# Mutating a minibinder against a Clostridium peptidoglycan recognition protein

The target is a peptidoglycan recognition protein family protein from Clostridium.

Target sequence: MNIIETSFKWNGNLTYNNVPKMIVLHHLEAKSAEVTDIHSWHIGNGWTGIGYHYYVKKDGRIFRGRPEKAQGSHCPGANRCSIAICAEGDFMTETMNNVQKQTIVNLCKDICKRYEFKDIKGHKDVPYSTDCPGINYPLSEIKKLVNSSNISPSAPQKKSRYCESWQIFYNKITGTKAKISEDGFYGTSTQKSLDFLLTYINKGKKYKYCYEFQCWFNKITETRLPVTIDGEWGSNTEKAFNTINELVKA

Starting minibinder, the first template: NAEYLQVLRTLRKMLKKLKSILADHPGLPEEYRATLRRLIRRVRRQIDILENLPEDNGSSSGSGITLTPYNRERARRIFRDTGRDLRRIYRVIR

Computed backbone of the complex, before any changes:
Amino acid sequence: MNIIETSFKWNGNLTYNNVPKMIVLHHLEAKSAEVTDIHSWHIGNGWTGIGYHYYVKKDGRIFRGRPEKAQGSHCPGANRCSIAICAEGDFMTETMNNVQKQTIVNLCKDICKRYEFKDIKGHKDVPYSTDCPGINYPLSEIKKLVNSSNISPSAPQKKSRYCESWQIFYNKITGTKAKISEDGFYGTSTQKSLDFLLTYINKGKKYKYCYEFQCWFNKITETRLPVTIDGEWGSNTEKAFNTINELVKA
Amino acid sequence: NAEYLQVLRTLRKMLKKLKSILADHPGLPEEYRATLRRLIRRVRRQIDILENLPEDNGSSSGSGITLTPYNRERARRIFRDTGRDLRRIYRVIR
């Protein structure tokens, strides 16, 4: 996920007292703006500058506002305990496109994982009188999408042959005594196995298991998306890993 | 700072009054109801701006927030404009 940095000229000093415990979702309340326009508007309010931590444009680009540990200027009562994400658009009258929505979902997932919290609120849902982030902002859908991939199934869930094959592969190549279930159901254990193998490969053992992964991937996809079996972790192997990470969730 | 707190208190009282008029007079012509909604948004926005002002530099815990000259003048305009529009609306309510 690519975060675009901007060299802001702050009006004064940011206060680094933010302890994030939730995400607060906002809309721009305008059809479009550049991140620097927002910065100027917020300076005009008498603030230090852009009050949000992130700004997501309609084309899916993510701009950093304030550093995450800096106090925000976006929601009185939450400025010291939240990460603010502003979406380009006026969602009182507009509808959010799928690219922007998915970008916000992915950004929310990253933040929630790093800070180990689940709380995601619209600005209107913090004790404050506002229509932000707008009546057409897909607040409930975003919350659902962020949470559904992090929860072990307790309701009917479809078995996935990719998930089952991954679980078998992981147990086989790692030789771990604490094997994960090979039941074809995606859950927390399966995601941890994906994260672990990727982290292990990258911690100075970048090519360990790479050959085995490449062989396995070509086999399970029936070479529909072939990778070169060379034992080297290049862009094609990384794409293949990202593909299987999504296929196990289907 | 006492000025900041007094302005904020005045804006909050004004917001409460505007909301009560809109709720208590559902039969007002739409022209006046739209005016009340616009005033409510304007007052709410100014409260939000003031509540997001940074604390004074070098202050200890509990130090105040100082209004900027811009925010002081903006608050004055809001008080004047809201008073004018409320006088118009009260003539219709009677």

Every structure and outcome here comes from computation rather than measurement.

## Binder helix 2, positions 51 to 53

The Glu51Ala+Leu53Pro variant is predicted to be highly detrimental. In the template, binder Glu51 rests against target Pro76 and binder Leu53 against target Gly46. With both mutated, the binder can no longer be placed reliably on the target. Alanine offers less packing surface, and proline lacks the backbone NH that a helix uses for hydrogen bonding. Either could be responsible, and neither is kept.

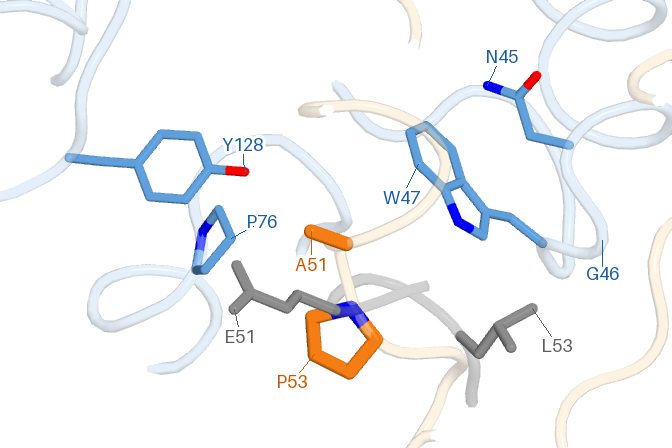
Glu51Ala+Leu53Pro, with old side chains in gray, new ones in orange, and target Asn45, Gly46, Trp47, Pro76 and Tyr128 in blue. Throughout, dashed lines are the polar contacts of just the one model drawn; the description keeps to bonds found in a majority of the models.

The Asn52Arg form of the binder is expected to grip the target far less tightly. Binder Asn52 nestles among target Trp47, Ser73 and Pro76. It hydrogen bonds to target Asn79 and the backbone of His74, while its own backbone bonds to Ser73. Arginine leaves the binding arrangement uncertain, plausibly because a long, charged side chain fits poorly where a compact amide sat. The template stays.

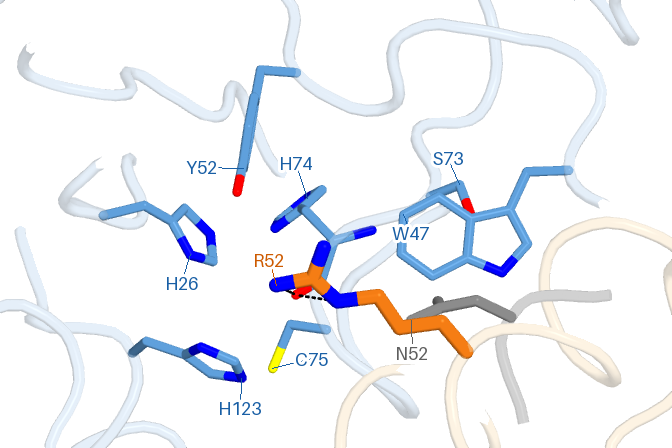
Asn52Arg, shown with target residues including Trp47, Ser73, His74 and His123.

## Binder helix 2, near target Asn79

Following Pro54Ile, the binder is predicted to bind more tightly, and this variant becomes the template. Binder Pro54 only grazes target Gly46, Trp47 and Thr48, and isoleucine makes no lasting contact at all. The changes appear nearby. Binder Glu55 gains hydrogen bonds to target Asn79 and the backbone of Gly77, plus one from its own backbone to Gln71. Binder Asn52 meanwhile loses its bonds to target Ser73 and His74. Removing the rigid proline may let this stretch of helix settle differently.

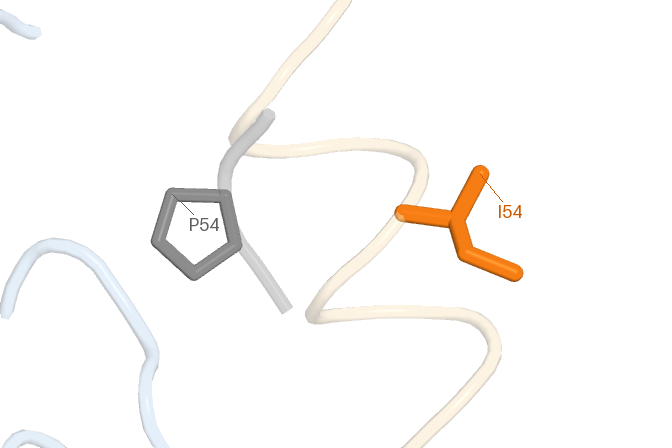
Pro54Ile, with the old binder overlaid on the new pose and no target residue near enough to draw.

For the Asn52Asp variant, the computed verdict is strongly detrimental, so asparagine stays. In the template, binder Asn52 still lies against target Trp47, Ser73 and Pro76 and bonds to Asn79. With aspartate, no dependable model of the complex emerges. The two side chains are almost the same size, which suggests that the negative charge or the lost hydrogen bond donor is the trouble.

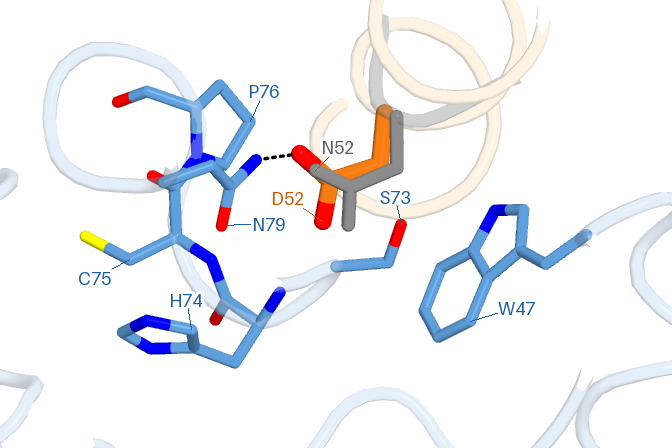
Asn52Asp, shown with target Trp47, Ser73, His74, Cys75, Pro76 and Asn79.

The Glu55Gln form is modelled as holding the target more tightly, and it is carried forward. Binder position 55 keeps its bonds to target Gln71 and Asn79, but trades the backbone of Gly77 for that of Pro76. Glutamine has the reach of glutamate without the charge, and its amide can donate a hydrogen bond, which probably suits the backbone carbonyls of this target loop.

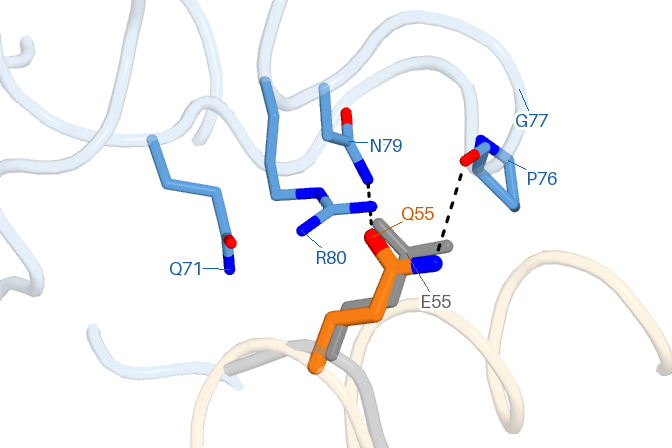
Glu55Gln, shown with target Gln71, Pro76, Gly77, Asn79 and Arg80.

## The helix face against target Asn45, Trp47 and Pro76

With Ile49Leu, the binder is expected to bind less tightly, and the template is unchanged. Both side chains touch target Asn45 and Trp47, and the binder's backbone bond to Trp47 survives. The contacts do not explain the loss, though leucine's different branching may fit less snugly.

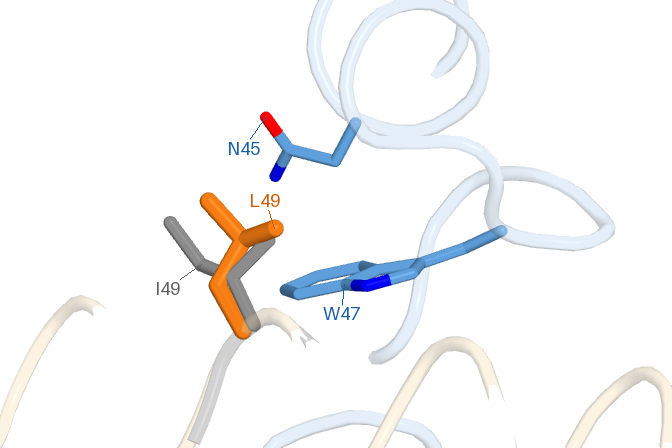
Ile49Leu, shown with target Asn45 and Trp47.

The Asp48Glu variant is predicted to be inconsequential and is not kept. Binder position 48 leans on target Pro76 either way. The longer glutamate adds a hydrogen bond to target His123, and binder Gln55 picks up packing against target Pro76. An added bond need not help, perhaps because fixing a flexible side chain and stripping away its water cost about as much as the bond returns.

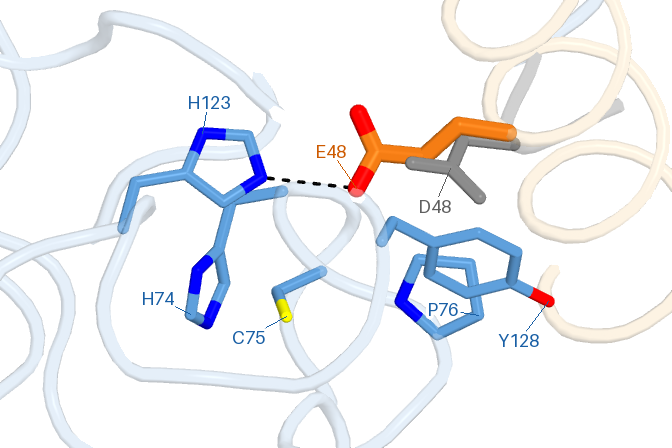
Asp48Glu, shown with target His74, Cys75, Pro76, His123 and Tyr128.

The Glu51Asp form has about the same computed grip as the template, which stays. The shorter acid still meets target Pro76, so this contact seems not to need glutamate's full length. Elsewhere, binder Thr68 gains a hydrogen bond to the backbone of target Gly44, with no evident benefit.

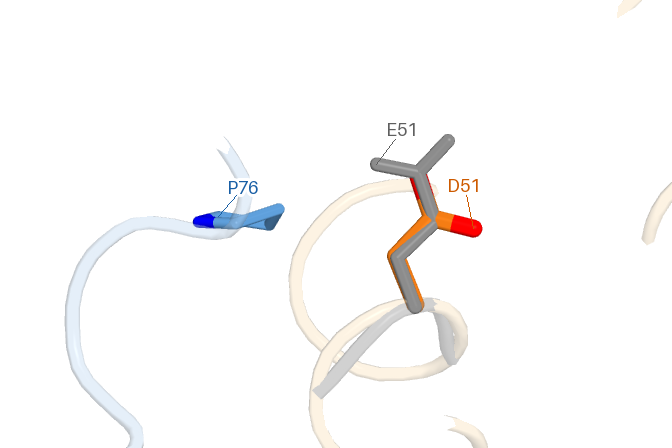
Glu51Asp, shown with target Pro76.

After Leu53Ile, the binder is predicted to bind about as tightly as the template, so the variant is set aside. Isoleucine keeps leucine's contact with target Gly46 and also reaches Asn45. Glycine has no side chain, and either hydrophobic shape may cover its backbone adequately.

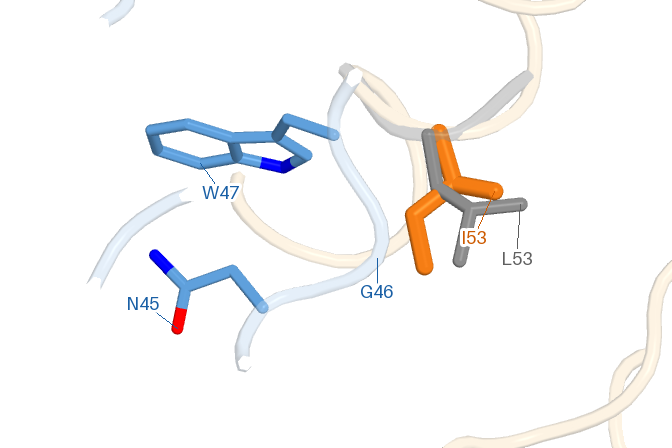
Leu53Ile, shown with target Asn45, Gly46 and Trp47.

## The target loop from Gln71 to Asn79

The computed verdict on Gln55Asn is sharply detrimental, and glutamine remains. Binder position 55 keeps its backbone bond to target Gln71 and now packs against that residue, but loses the bonds to Asn79 and the Pro76 backbone. A new contact between binder Leu53 and target Trp47 does not compensate. Asparagine carries the same amide on a chain one carbon shorter, so reach is the likely problem.

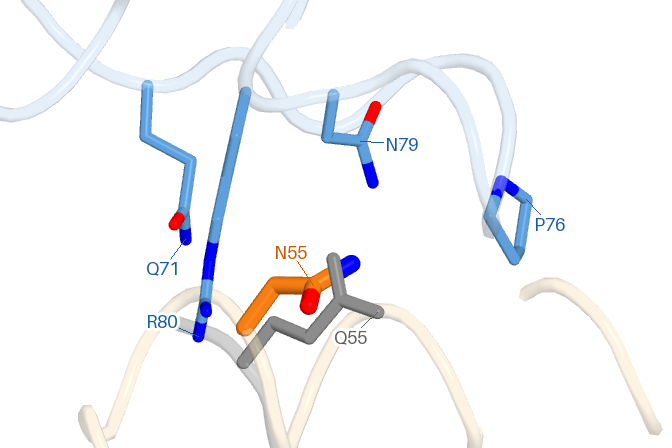
Gln55Asn, shown with target Gln71, Pro76, Asn79 and Arg80.

The Arg44Leu+Asn52Gln form is expected to hold the target much less tightly and is dropped. In the template, binder Arg44 lies against target Tyr128, while binder Asn52 sits among target Trp47, Ser73 and Pro76 and bonds to Asn79. The variant's placement is too uncertain to read contacts from. A longer amide at 52 could crowd that sensitive site, but its effect cannot be separated from the loss of arginine.

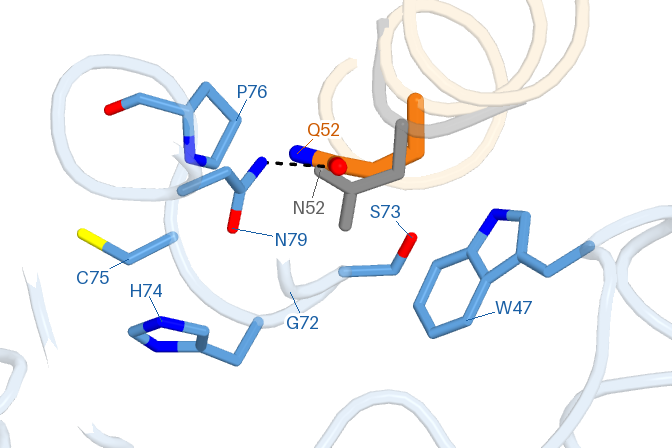
Asn52Gln, shown with target residues including Trp47, Ser73, Pro76 and Asn79.

Following Gln55Ser, predicted binding is far weaker, so the template stands. Serine preserves the backbone bond to target Gln71 and the bond to Asn79, and binder Leu53 again gains contact with target Trp47. What it loses is the bond to the target's Pro76 backbone. Glutamate and asparagine lack that bond too, which suggests it is part of glutamine's advantage.

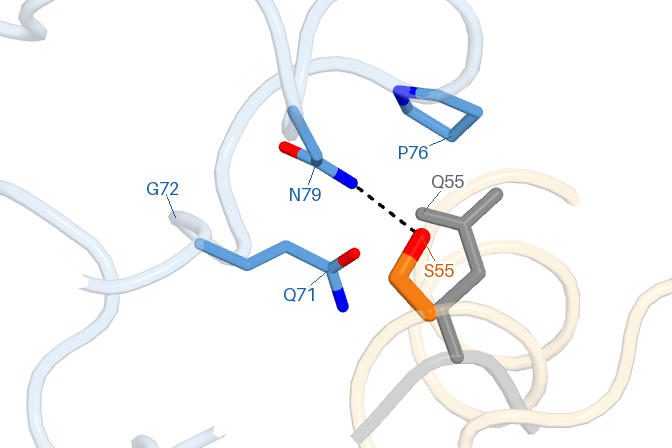
Gln55Ser, shown with target Gln71, Gly72, Pro76 and Asn79.

## Binder helices 2 and 3

The Leu53Ile+Asn71Thr variant is predicted to be beneficial and becomes the template. Binder position 53 still covers target Gly46. In helix 3, binder Asn71 bonds to the backbone of target Asn45, whereas threonine bonds to the backbones of both Gly44 and Asn45. Further hydrogen bonds appear from binder Asp56 to target Thr48, binder Thr68 to the target Gly44 backbone, and binder Arg74 to target Asn45.

Leu53Ile alone makes little difference on the same template, so the gain points to Asn71Thr, by itself or together with isoleucine. Threonine's short, hydroxyl-bearing side chain may let helix 3 sit closer to the target.

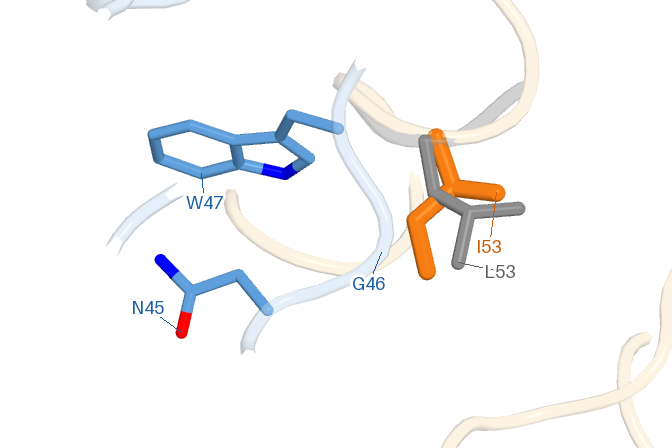
Leu53Ile from the paired mutations, shown with target Asn45, Gly46 and Trp47.

The Asn52Asp+Tyr90Phe form is modelled as gripping less tightly and is not adopted. Here aspartate retains asparagine's packing with target Trp47, Ser73 and Pro76 and its bond to Asn79. Binder position 90, in helix 3, has no persistent target contact before or after. The contacts therefore leave the loss unexplained. The earlier Asn52Asp result casts suspicion on aspartate, though Tyr90Phe could contribute.

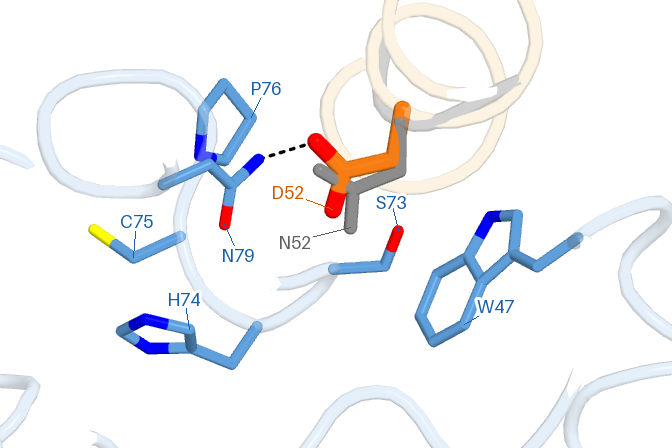
Asn52Asp from the paired mutations, shown with target residues including Trp47, Ser73, Pro76 and Asn79.

## The whole interface

The best design carries Leu53Ile+Pro54Ile+Glu55Gln+Asn71Thr. Its interface is modelled with confidence, and its predicted binding is far better than that of the starting design.

Final sequence: NAEYLQVLRTLRKMLKKLKSILADHPGLPEEYRATLRRLIRRVRRQIDILENIIQDNGSSSGSGITLTPYTRERARRIFRDTGRDLRRIYRVIR

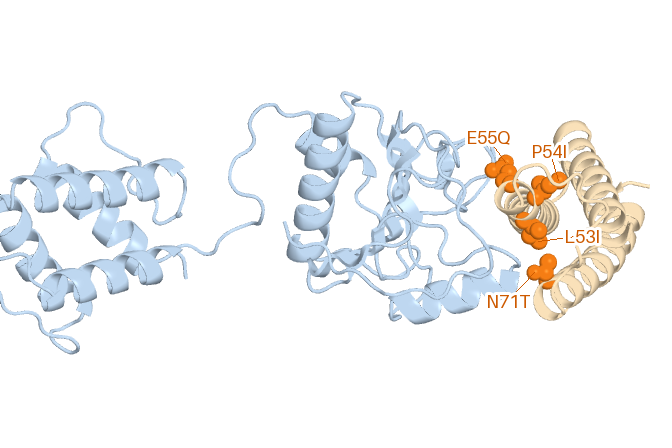
The final complex, with the target in pale blue, the binder in pale orange, and side chains that differ from the start as orange spheres.

The predictions favor a binder whose helix 2 spans the target's Asn45 to Thr48 stretch and its Gln71 to Asn79 loop. At the center, they prefer isoleucine at binder position 49, the compact neutral amide of asparagine at 52, and the longer amide of glutamine at 55. Isoleucine does better than proline at 54, even without a lasting contact. Positions 48 and 51 accept either acid, and 53 accepts leucine or isoleucine.

Around that center, the favored design offers hydrogen bonding side chains, binder Thr68, Thr71 and Arg74, to the target's Gly44 and Asn45 patch. Binder Arg41, Arg45 and Asp56 form salt bridges with target Asp131, Glu29 and Arg66 respectively, though no variant tests those pairs.

The predictions argue against arginine or aspartate at binder position 52, asparagine or serine at 55, and leucine at 49. Proline at 53 and glutamine at 52 also deserve caution, although each appears only alongside another mutation.